Q: The target is a G domain-containing protein from Candidatus Woesearchaeota: MICHKRHALSNESFINPSNYLFLMKDYTELVEKVINKADIILMVLDARKARESINTEAEARIKRKNKKLIYVINKCDLVPKNEIERLNLPNSVRISALRHLGTTILLRKINEIARGKDVVVGVVGFPNTGKSTLINALKGRKSAPTSPISGFTKGLQKLRVSERIMMIDTPGVLPEKRVKGAILVAIGAVDADKLKDPEYGAVQLMKTLKGKIERHYGVEPKDDPYGTLEDIALEKKIIKKGGVADTERMAREIVRKWQRGEIR

The starting binder is a nanobody: QVQLVESGGGLVQPGGSLRLSCVASGFTLSNSVMNWFRQAPGKEREFVAGVIEEDGLTYYADSVKGRFTVSRDDAKNTVYLQMNSLKPEDTGVYYCKRIEIDTADLLWGQGTQVTVSS

Here is the predicted structure of the unmutated complex.
């Protein structure tokens, strides 16, 4: 039974930005800015992990501000229909932005809400849900930004999709590179003893360093990097009472050695 | 040869300003996170500011927010730290640090001294 609790850290196939408050402050502020400026919000979900890709913080804020919300379940071509139907999300559209499936239905819903008025449509969604692909599919060609904006408070990108529809999005919204960069800044900037989630930080370093940490400690990498972290802790005899690997303490040491340049 | 070289330090009065530069050699700044750290006498190095890409995300330590601005010019392979409203507690050696995004490889510069005193 206790072994199943460890799975919460090892089963994360999706990065939830709220786990690293320092890392994701600019992401949260950009999402807030989109919500405030838009008349209609599209929350883009990945059909393969739709419930996990719901930004519940943004969802609550959209409701509080009485904004129109459409769930856009993207990548629906990768998931059996019955699994998508079991989500039972109200006011949703299933699409594959890459294949231009379902985008006409989405545009029709937007136009019905707009009722001939100019509307600002905001796009929110966690990284890798396909937001940029969706925006391009709705326009029918690559977007031309009206004003590139630097910094997290100026990160909104505007795109005219049709005569009456202006879309806003966070430009380059935390692509994988920016997420990795932000994690590396946070792990490198904070005293290892003060990291709120050192095991997650160590796992991210293990993924990025591609075997260097494992070689440094003389262990074989596992498919589950949490299991590798346990092996490192046991190899270094960093254990709790009863011989259980102390992965939190090991993780802090790994981060500290990396910060000092001692892992080559 | 791969290196980072800081410059622009010096002696300045409280309330003054300095602009630090960090020039990269032997690699391009693309795919690098660039950070500034500082070390006061008798203390450990502490994070000051970071920038992920040229027009991208910046991060600041609470002690310097609103006073310091980090930027980078990837065409010139240079990172900048604009330091305004300097205080005596800003005194220290300022280091440029590179983190390569795909490998997490670290590179430190040799540092430039900043002294804030009347």
């Amino acid at each position: 039974m206790i072994c199943h609790k460890r799975h919460a850290l090892s089963n994360e196939s999706f990065i939830n930005p709220s786990n690293y408050l320092f890392l994701m402050k600019d992401y949260t502020e950009l999402v807030e800015k989109v919500i405030n400026k838009a008349d209609i919000i599209l929350m883009v979900l990945d059909a393969r992990k739709a419930r996990e890709s719901i930004n519940t913080e943004a969802e609550a804020r959209i409701k509080r501000k009485n904004k129109k919300l459409i769930y856009v379940i993207n990548k629906c071509d990768l998931v059996p229909k019955n699994e998508i139907e079991r989500l039972n999300l109200p006011n949703s559209v299933r699409i594959s932005a890459l294949r231009h499936l379902g985008t006409t239905i989405l545009l029709r819903k937007i136009n019905e809400i707009a009722r001939g008025k100019d509307v600002v449509v905001g796009v929110v969604g966690f990284p890798n849900t396909g937001k940029s692909t969706l925006i391009n599919a709705l326009k029918g060609r690559k977007s031309a930004p009206t004003s590139p904006i630097s910094g997290f408070t100026k990160g909104l990108q505007k795109l005219r999709v049709s005569e009456r529809i202006m879309m806003i999005d966070t430009p380059g919204v935390l692509p994988e590179k920016r997420v990795k960069g932000a994690i590396l800044v946070a792990i490198g900037a904070v005293d290892a003893d003060k990291l709120k989630d050192p095991e997650y930080g160590a796992v991210q370093l293990m993924k990025t360093l591609k075997g260097k940490i494992e070689r440094h400690y003389g262990v074989e990498p596992k498919d589950d990097p949490y299991g590798t972290l346990e092996d490192i802790a046991l190899e270094k005899k960093i254990i709790k009472k009863g011989g259980v690997a102390d992965t939190e303490r090991m993780a802090r040491e790994i981060v500290r050695k990396w910060q000092r340049g001692e892992i080559r | 040869q791969v290196q980072l070289v800081e410059s622009g330090g010096g002696l300045v009065q409280p309330g003054g300003s300095l602009r630090l530069s960090c020039v990269a050699s032997g690699f391009t700044l693309s795919n690098s996170v660039m950070n500034w750290f500082r070390q006061a006498p008798g203390k450990e190095r502490e994070f000051v500011a970071g920038v992920i890409e040229e027009d991208g995300l910046t991060y600041y330590a609470d002690s310097v927010k609103g006073r310091f601005t980090v930027s980078r010019d990837d065409a010139k392979n240079t990172v900048y730290l604009q330091m305004n409203s300097l205080k005596p507690e800003d005194t220290g050696v300022y280091y440029c640090k590179r983190i390569e995004i795909d490998t997490a490889d670290l590179l430190w510069g040799q540092g430039t001294q900043v002294t804030v005193s009347s």

Where do they meet?

A: Everything said here about binding comes from computed structures, not measurements. Numbering runs sequentially along each chain, without an antibody scheme. The binder's V33, F47, I52 and Y59 cover a nonpolar helical patch formed by target G181, A182, V185 and A189. Beside it lie the target's positively charged K177, R178 and K180. The binder's CDR3 loop reaches target L184, L209, K212 and W258.

Q: Binder N31, in CDR1, only grazes target K177. What does N31S do?

A: Predicted affinity is about the same, so the starting sequence remains the working design. The pose shifts, but serine also just brushes that lysine, suggesting a peripheral position.

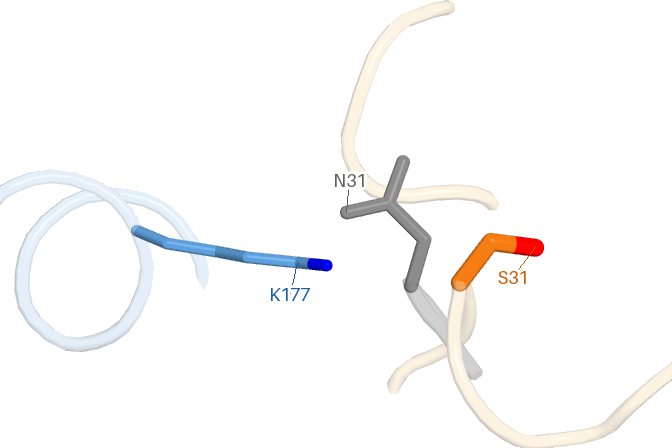
N31S beside target K177, with the old binder laid onto the new pose, the old side chain gray, the new one orange and the target blue. These views use one predicted model apiece and draw its polar contacts as dashes; only those that persist from model to model count as bonds in the text.

Q: And V33L with A104E? In CDR1, V33 rests on target G181 and V185. In CDR3, A104 meets target T208, L209 and W258, with a backbone hydrogen bond to the last.

A: The pair brings a large predicted loss and is dropped. No reliable pose emerges, so the new contacts are unknown. Crowding at either position, or a charge among nonpolar groups, could be responsible.

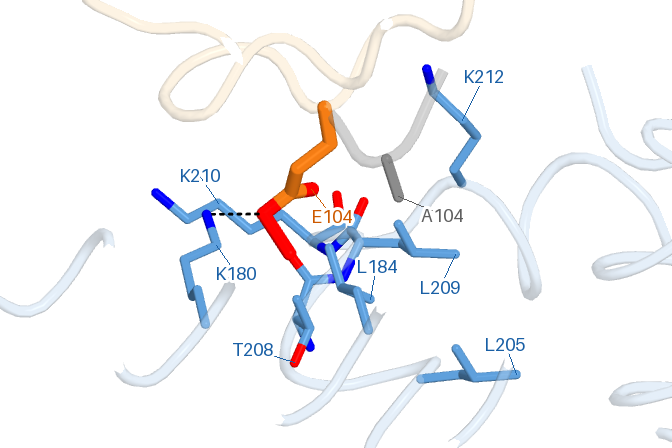
A104E with target K180, L184, T208, L209 and K212.

Q: In CDR2, E53 forms a salt bridge with target R178, and L57 lies against target D26. How do E53D and L57D fare together?

A: Predicted affinity holds level, and the working design stays. In a shifted pose, D53 hardly reaches target R178, while D57 skims target L9, S10 and Y20. Binder Y59 now meets target Y20, and binder K65 meets target F14, perhaps offsetting what is lost.

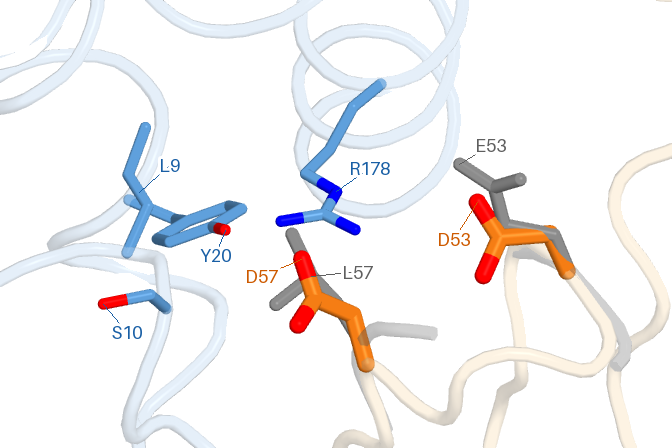
L57D and E53D with target L9, S10, Y20 and R178, the old binder laid onto the new pose.

Q: CDR3's I101 lies against target K177 and K180. What about I101F?

A: Predicted affinity decreases, so isoleucine stays. Phenylalanine keeps both neighbors, adds target G181 and makes a backbone hydrogen bond to target K180. These contacts do not explain the loss.

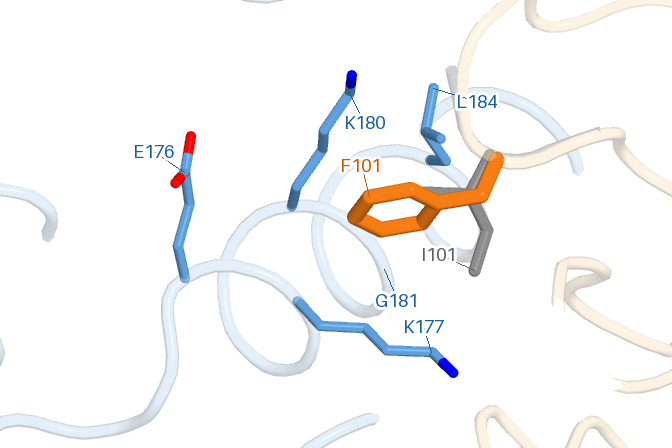
I101F with target E176, K177, K180, G181 and L184.

Q: What happens with T58W and L106Q? T58, in CDR2, has no steady partner, while L106, in CDR3, leans on target W258 and Q259.

A: This is a predicted gain, and it becomes the working design. Q106 stays against target W258 and hydrogen bonds to its backbone, while W58 brushes target A8, S13 and F14. The pose shifts, bringing binder F47 onto target P17 and binder E53 into a salt bridge with target K177. Glutamine's amide offers a bond that leucine's side chain cannot, which may help, but neither replacement can be credited alone.

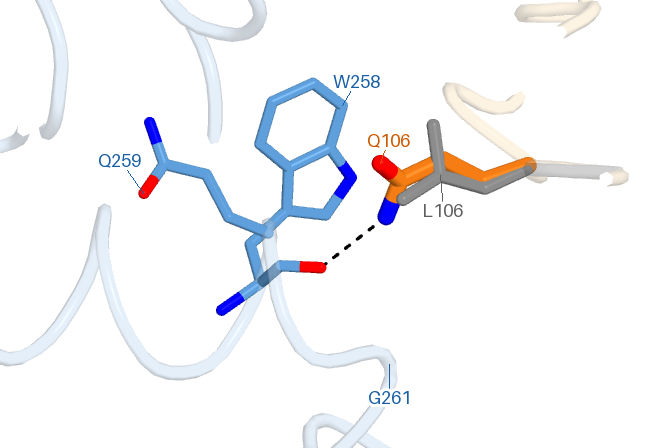
L106Q with target W258, Q259 and G261, the old binder laid onto the new pose.

Q: In CDR3, E100 lightly touches target L184, and A104 now sits against target L209 and W258, keeping its backbone bond. What comes of E100M with A104P?

A: A predicted loss follows, and neither is kept. M100 remains marginal at target L184. P104 meets target L209 and K212 but loses target W258. Binder V33 also leaves target V185, and the bridge from binder E53 to target K177 disappears. Proline has no backbone NH to donate and restricts loop shape, a plausible cause, though its effect is not isolated.

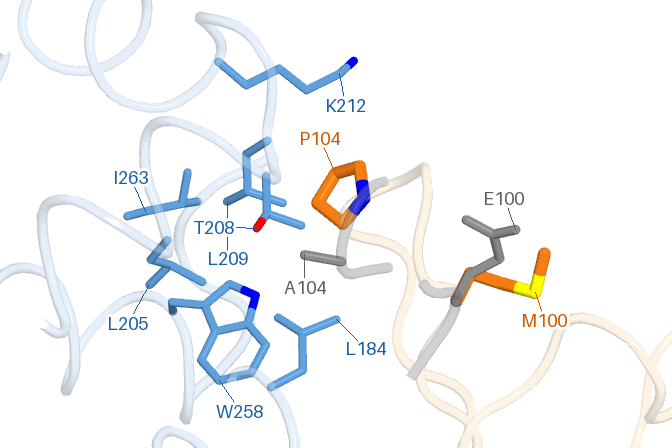
A104P and E100M with target L184, T208, L209, K212 and W258.

Q: CDR2's Y59 hydrogen bonds to target Y20 and lies against it and target A182 and V185. Binder I101 still meets target K177 and K180. How about Y59Q with I101P?

A: Predicted affinity decreases sharply, leaving the working design as it is. The pose is too uncertain for contacts to be read. Removing a ring from the nonpolar patch, constraining CDR3 with proline, or both might account for it.

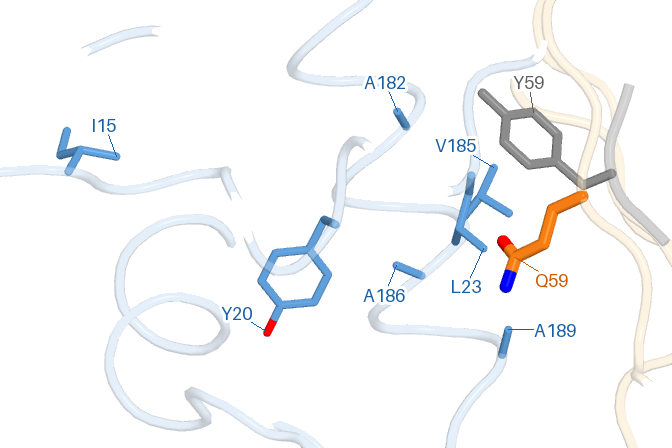
Y59Q with target I15, Y20, A182, V185 and A189.

Q: And Y59F alone, at that same tyrosine beside target Y20, A182 and V185?

A: Predicted affinity increases, and F59 joins the working design. The hydrogen bond goes, but the ring keeps those neighbors and adds target I15 and P17. This largely nonpolar spot probably suits a side chain without a hydroxyl. Elsewhere, the backbone of binder G56 bonds to target R178 and binder I101 reaches target G181, while binder E53 loses its bridge to target K177.

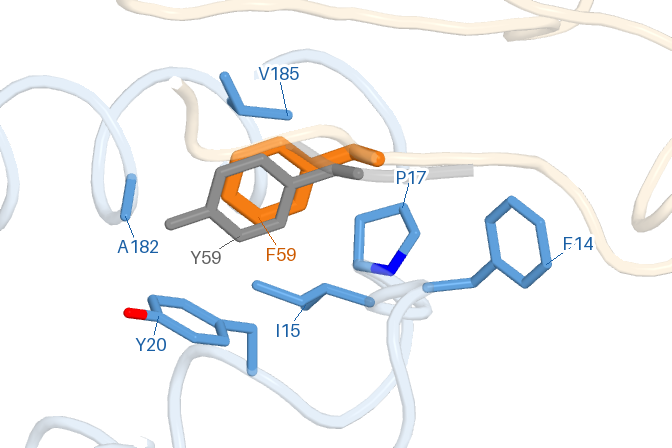
Y59F with target F14, I15, P17, Y20, A182 and V185.

Q: In CDR3, I101 now contacts target K177, K180 and G181, and T103 skims target T208 and L209. What do I101R and T103D do?

A: They give a predicted loss and are set aside. R101 still lies against both target lysines, with its positive charge close to K177, while D103 stays as peripheral as threonine. Repulsion is a reasonable suspect, although the aspartate may contribute.

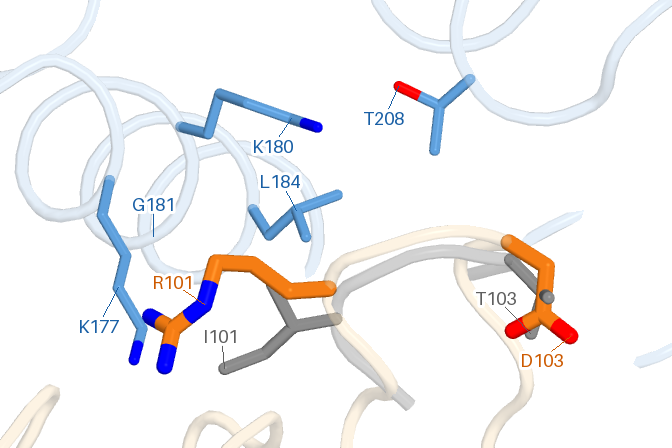
I101R and T103D with target K177, K180, G181, L184 and T208.

Q: What about A104I, where the binder's alanine touches target L209 and W258 and bonds to the latter through its backbone?

A: Alanine stays, because predicted affinity decreases. Isoleucine preserves those interactions and adds target L184 and T208, so the contacts alone give no reason. A branched side chain may strain a tight space, which would fit the losses in the other designs that enlarge this residue.

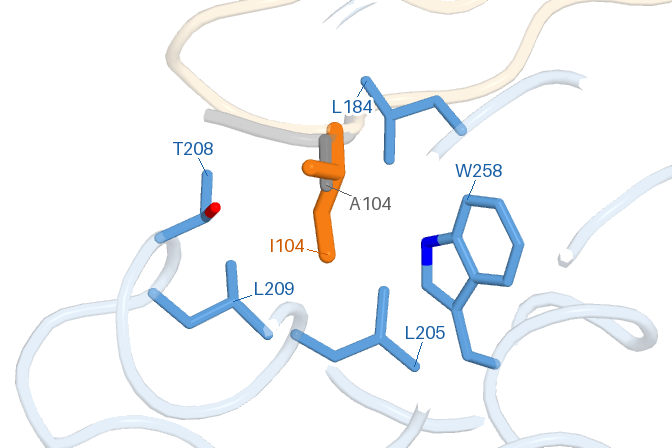
A104I with target L184, L205, T208, L209 and W258.

Q: CDR2's D55 forms a salt bridge with target R178, as CDR3's D105 does with target K212. How does D55L with D105P fare?

A: The predicted loss is large, and both aspartates remain. L55 settles against target L174, P175 and R178, while P105 has no lasting contact. Binder L57 gains target Y20, but target R178 also loses its bridge to binder E53 and its bond to binder G56. New nonpolar contact apparently cannot repay the lost charge pairing, though proline may also distort the loop.

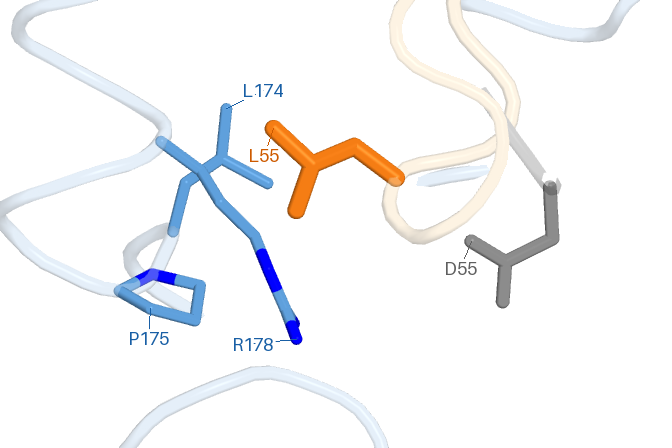
D55L with target L174, P175 and R178, the old binder laid onto the new pose.

Q: Binder N31 still only grazes target K177. What does N31D change?

A: Predicted affinity is essentially unchanged, and asparagine is retained. Aspartate finds no steady partner, and binder I101 slips off target G181. An opposite charge merely near a lysine seems to offer little.

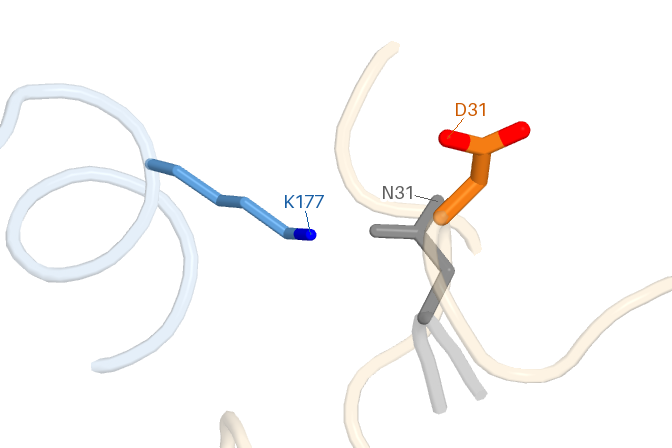
N31D with target K177.

Q: And D55T, at the binder aspartate that pairs with target R178?

A: There is no clear predicted gain or loss, so the working design keeps D55. Threonine hydrogen bonds to the same arginine, suggesting that a neutral polar partner can serve here.

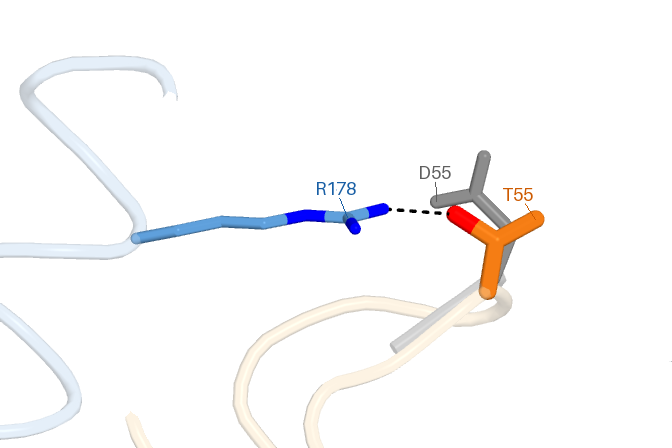
D55T with target R178.

Q: Binder F59 sits among target I15, P17, Y20, A182 and V185. What follows from F59I?

A: The designs are about even in predicted affinity, and F59 stays. Isoleucine keeps only target Y20 and V185. Binder Y60 gains a backbone-to-backbone hydrogen bond with target S13, while binder I101 loses target G181. Nonpolar character may matter more here than the ring itself.

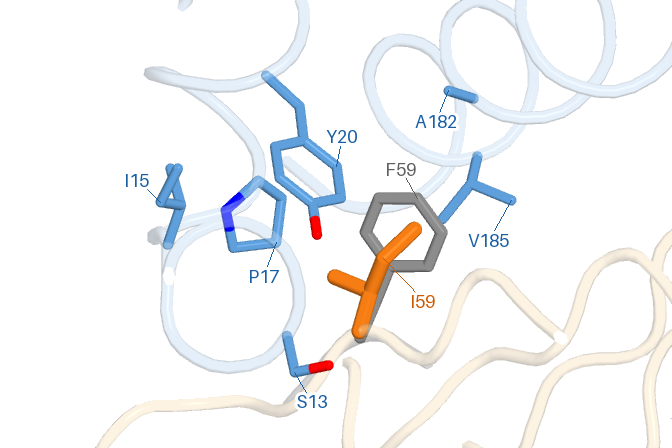
F59I with target S13, I15, P17, Y20, A182 and V185.

Q: Binder E53 lies along target K177 and bridges to target R178. What about E53V?

A: That is a predicted loss, so it is not carried forward. Valine makes no stable contact, and binder G56 loses its bond to target R178. Binder N31 now bonds to target K177 and binder D55 presses against target R178, apparently without compensating. Since the design containing E53D holds level even without the bridge, an acidic or polar group here may matter more than that particular bond.

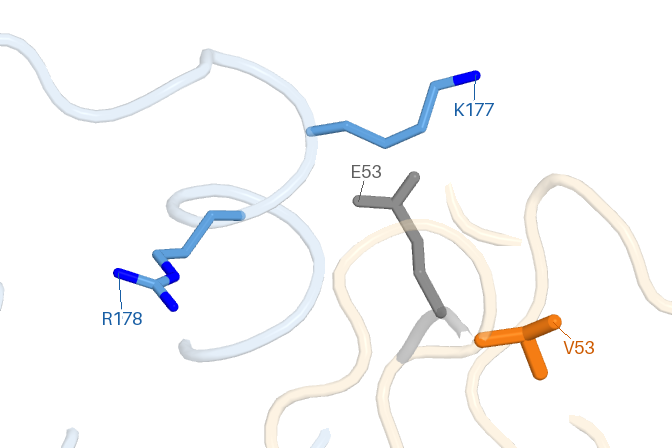
E53V with target K177 and R178.

Q: CDR3's I99 rests on target L184 and W258. How does I99A do?

A: Predicted affinity decreases, and isoleucine is kept. Alanine scarcely reaches target L184 and loses target W258. Binder E53 gains a bridge to target K177 and binder W58 settles on target S13, but the shortened side chain probably leaves a nonpolar gap.

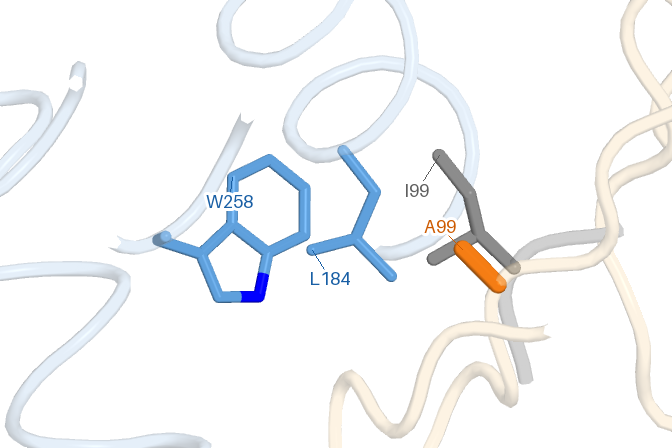
I99A with target L184 and W258.

Q: Which design is best overall?

A: The one carrying T58W, Y59F and L106Q: QVQLVESGGGLVQPGGSLRLSCVASGFTLSNSVMNWFRQAPGKEREFVAGVIEEDGLWFYADSVKGRFTVSRDDAKNTVYLQMNSLKPEDTGVYYCKRIEIDTADQLWGQGTQVTVSS

It shows a large predicted gain over the start, with moderate confidence in the modelled interface.

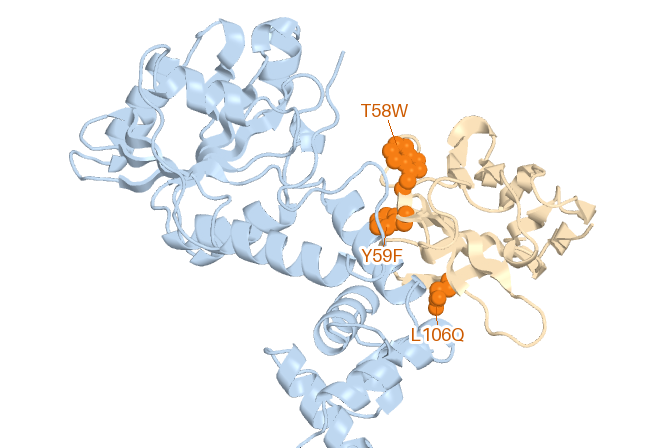
The whole final complex, with the target pale blue, the binder pale orange and side chains that differ from the start as orange spheres.

Q: What does this target want from a binder?

A: The predictions favor nonpolar cover over the target's G181 to A189 stretch, supplied by binder V33, F47, I52, I99 and phenylalanine or isoleucine at 59. Nearby, binder W58 and Y60 make backbone hydrogen bonds with target I15. For the target's positive charges, they favor acidic or polar partners: binder E53 and aspartate or threonine at 55 for target R178, binder D102 for target K180, and binder D105 for target K212.

Around target W258, they favor a substantial nonpolar side chain at binder position 99 and a small alanine at 104. Binder Q106 also fits there, though its predicted benefit is seen only together with W58. They argue against enlarging binder A104, shrinking I99, putting phenylalanine at 101 or trading the interface acids for nonpolar residues. Proline in CDR3 and positive charge at 101 also look unfavorable, although that evidence comes only from paired replacements.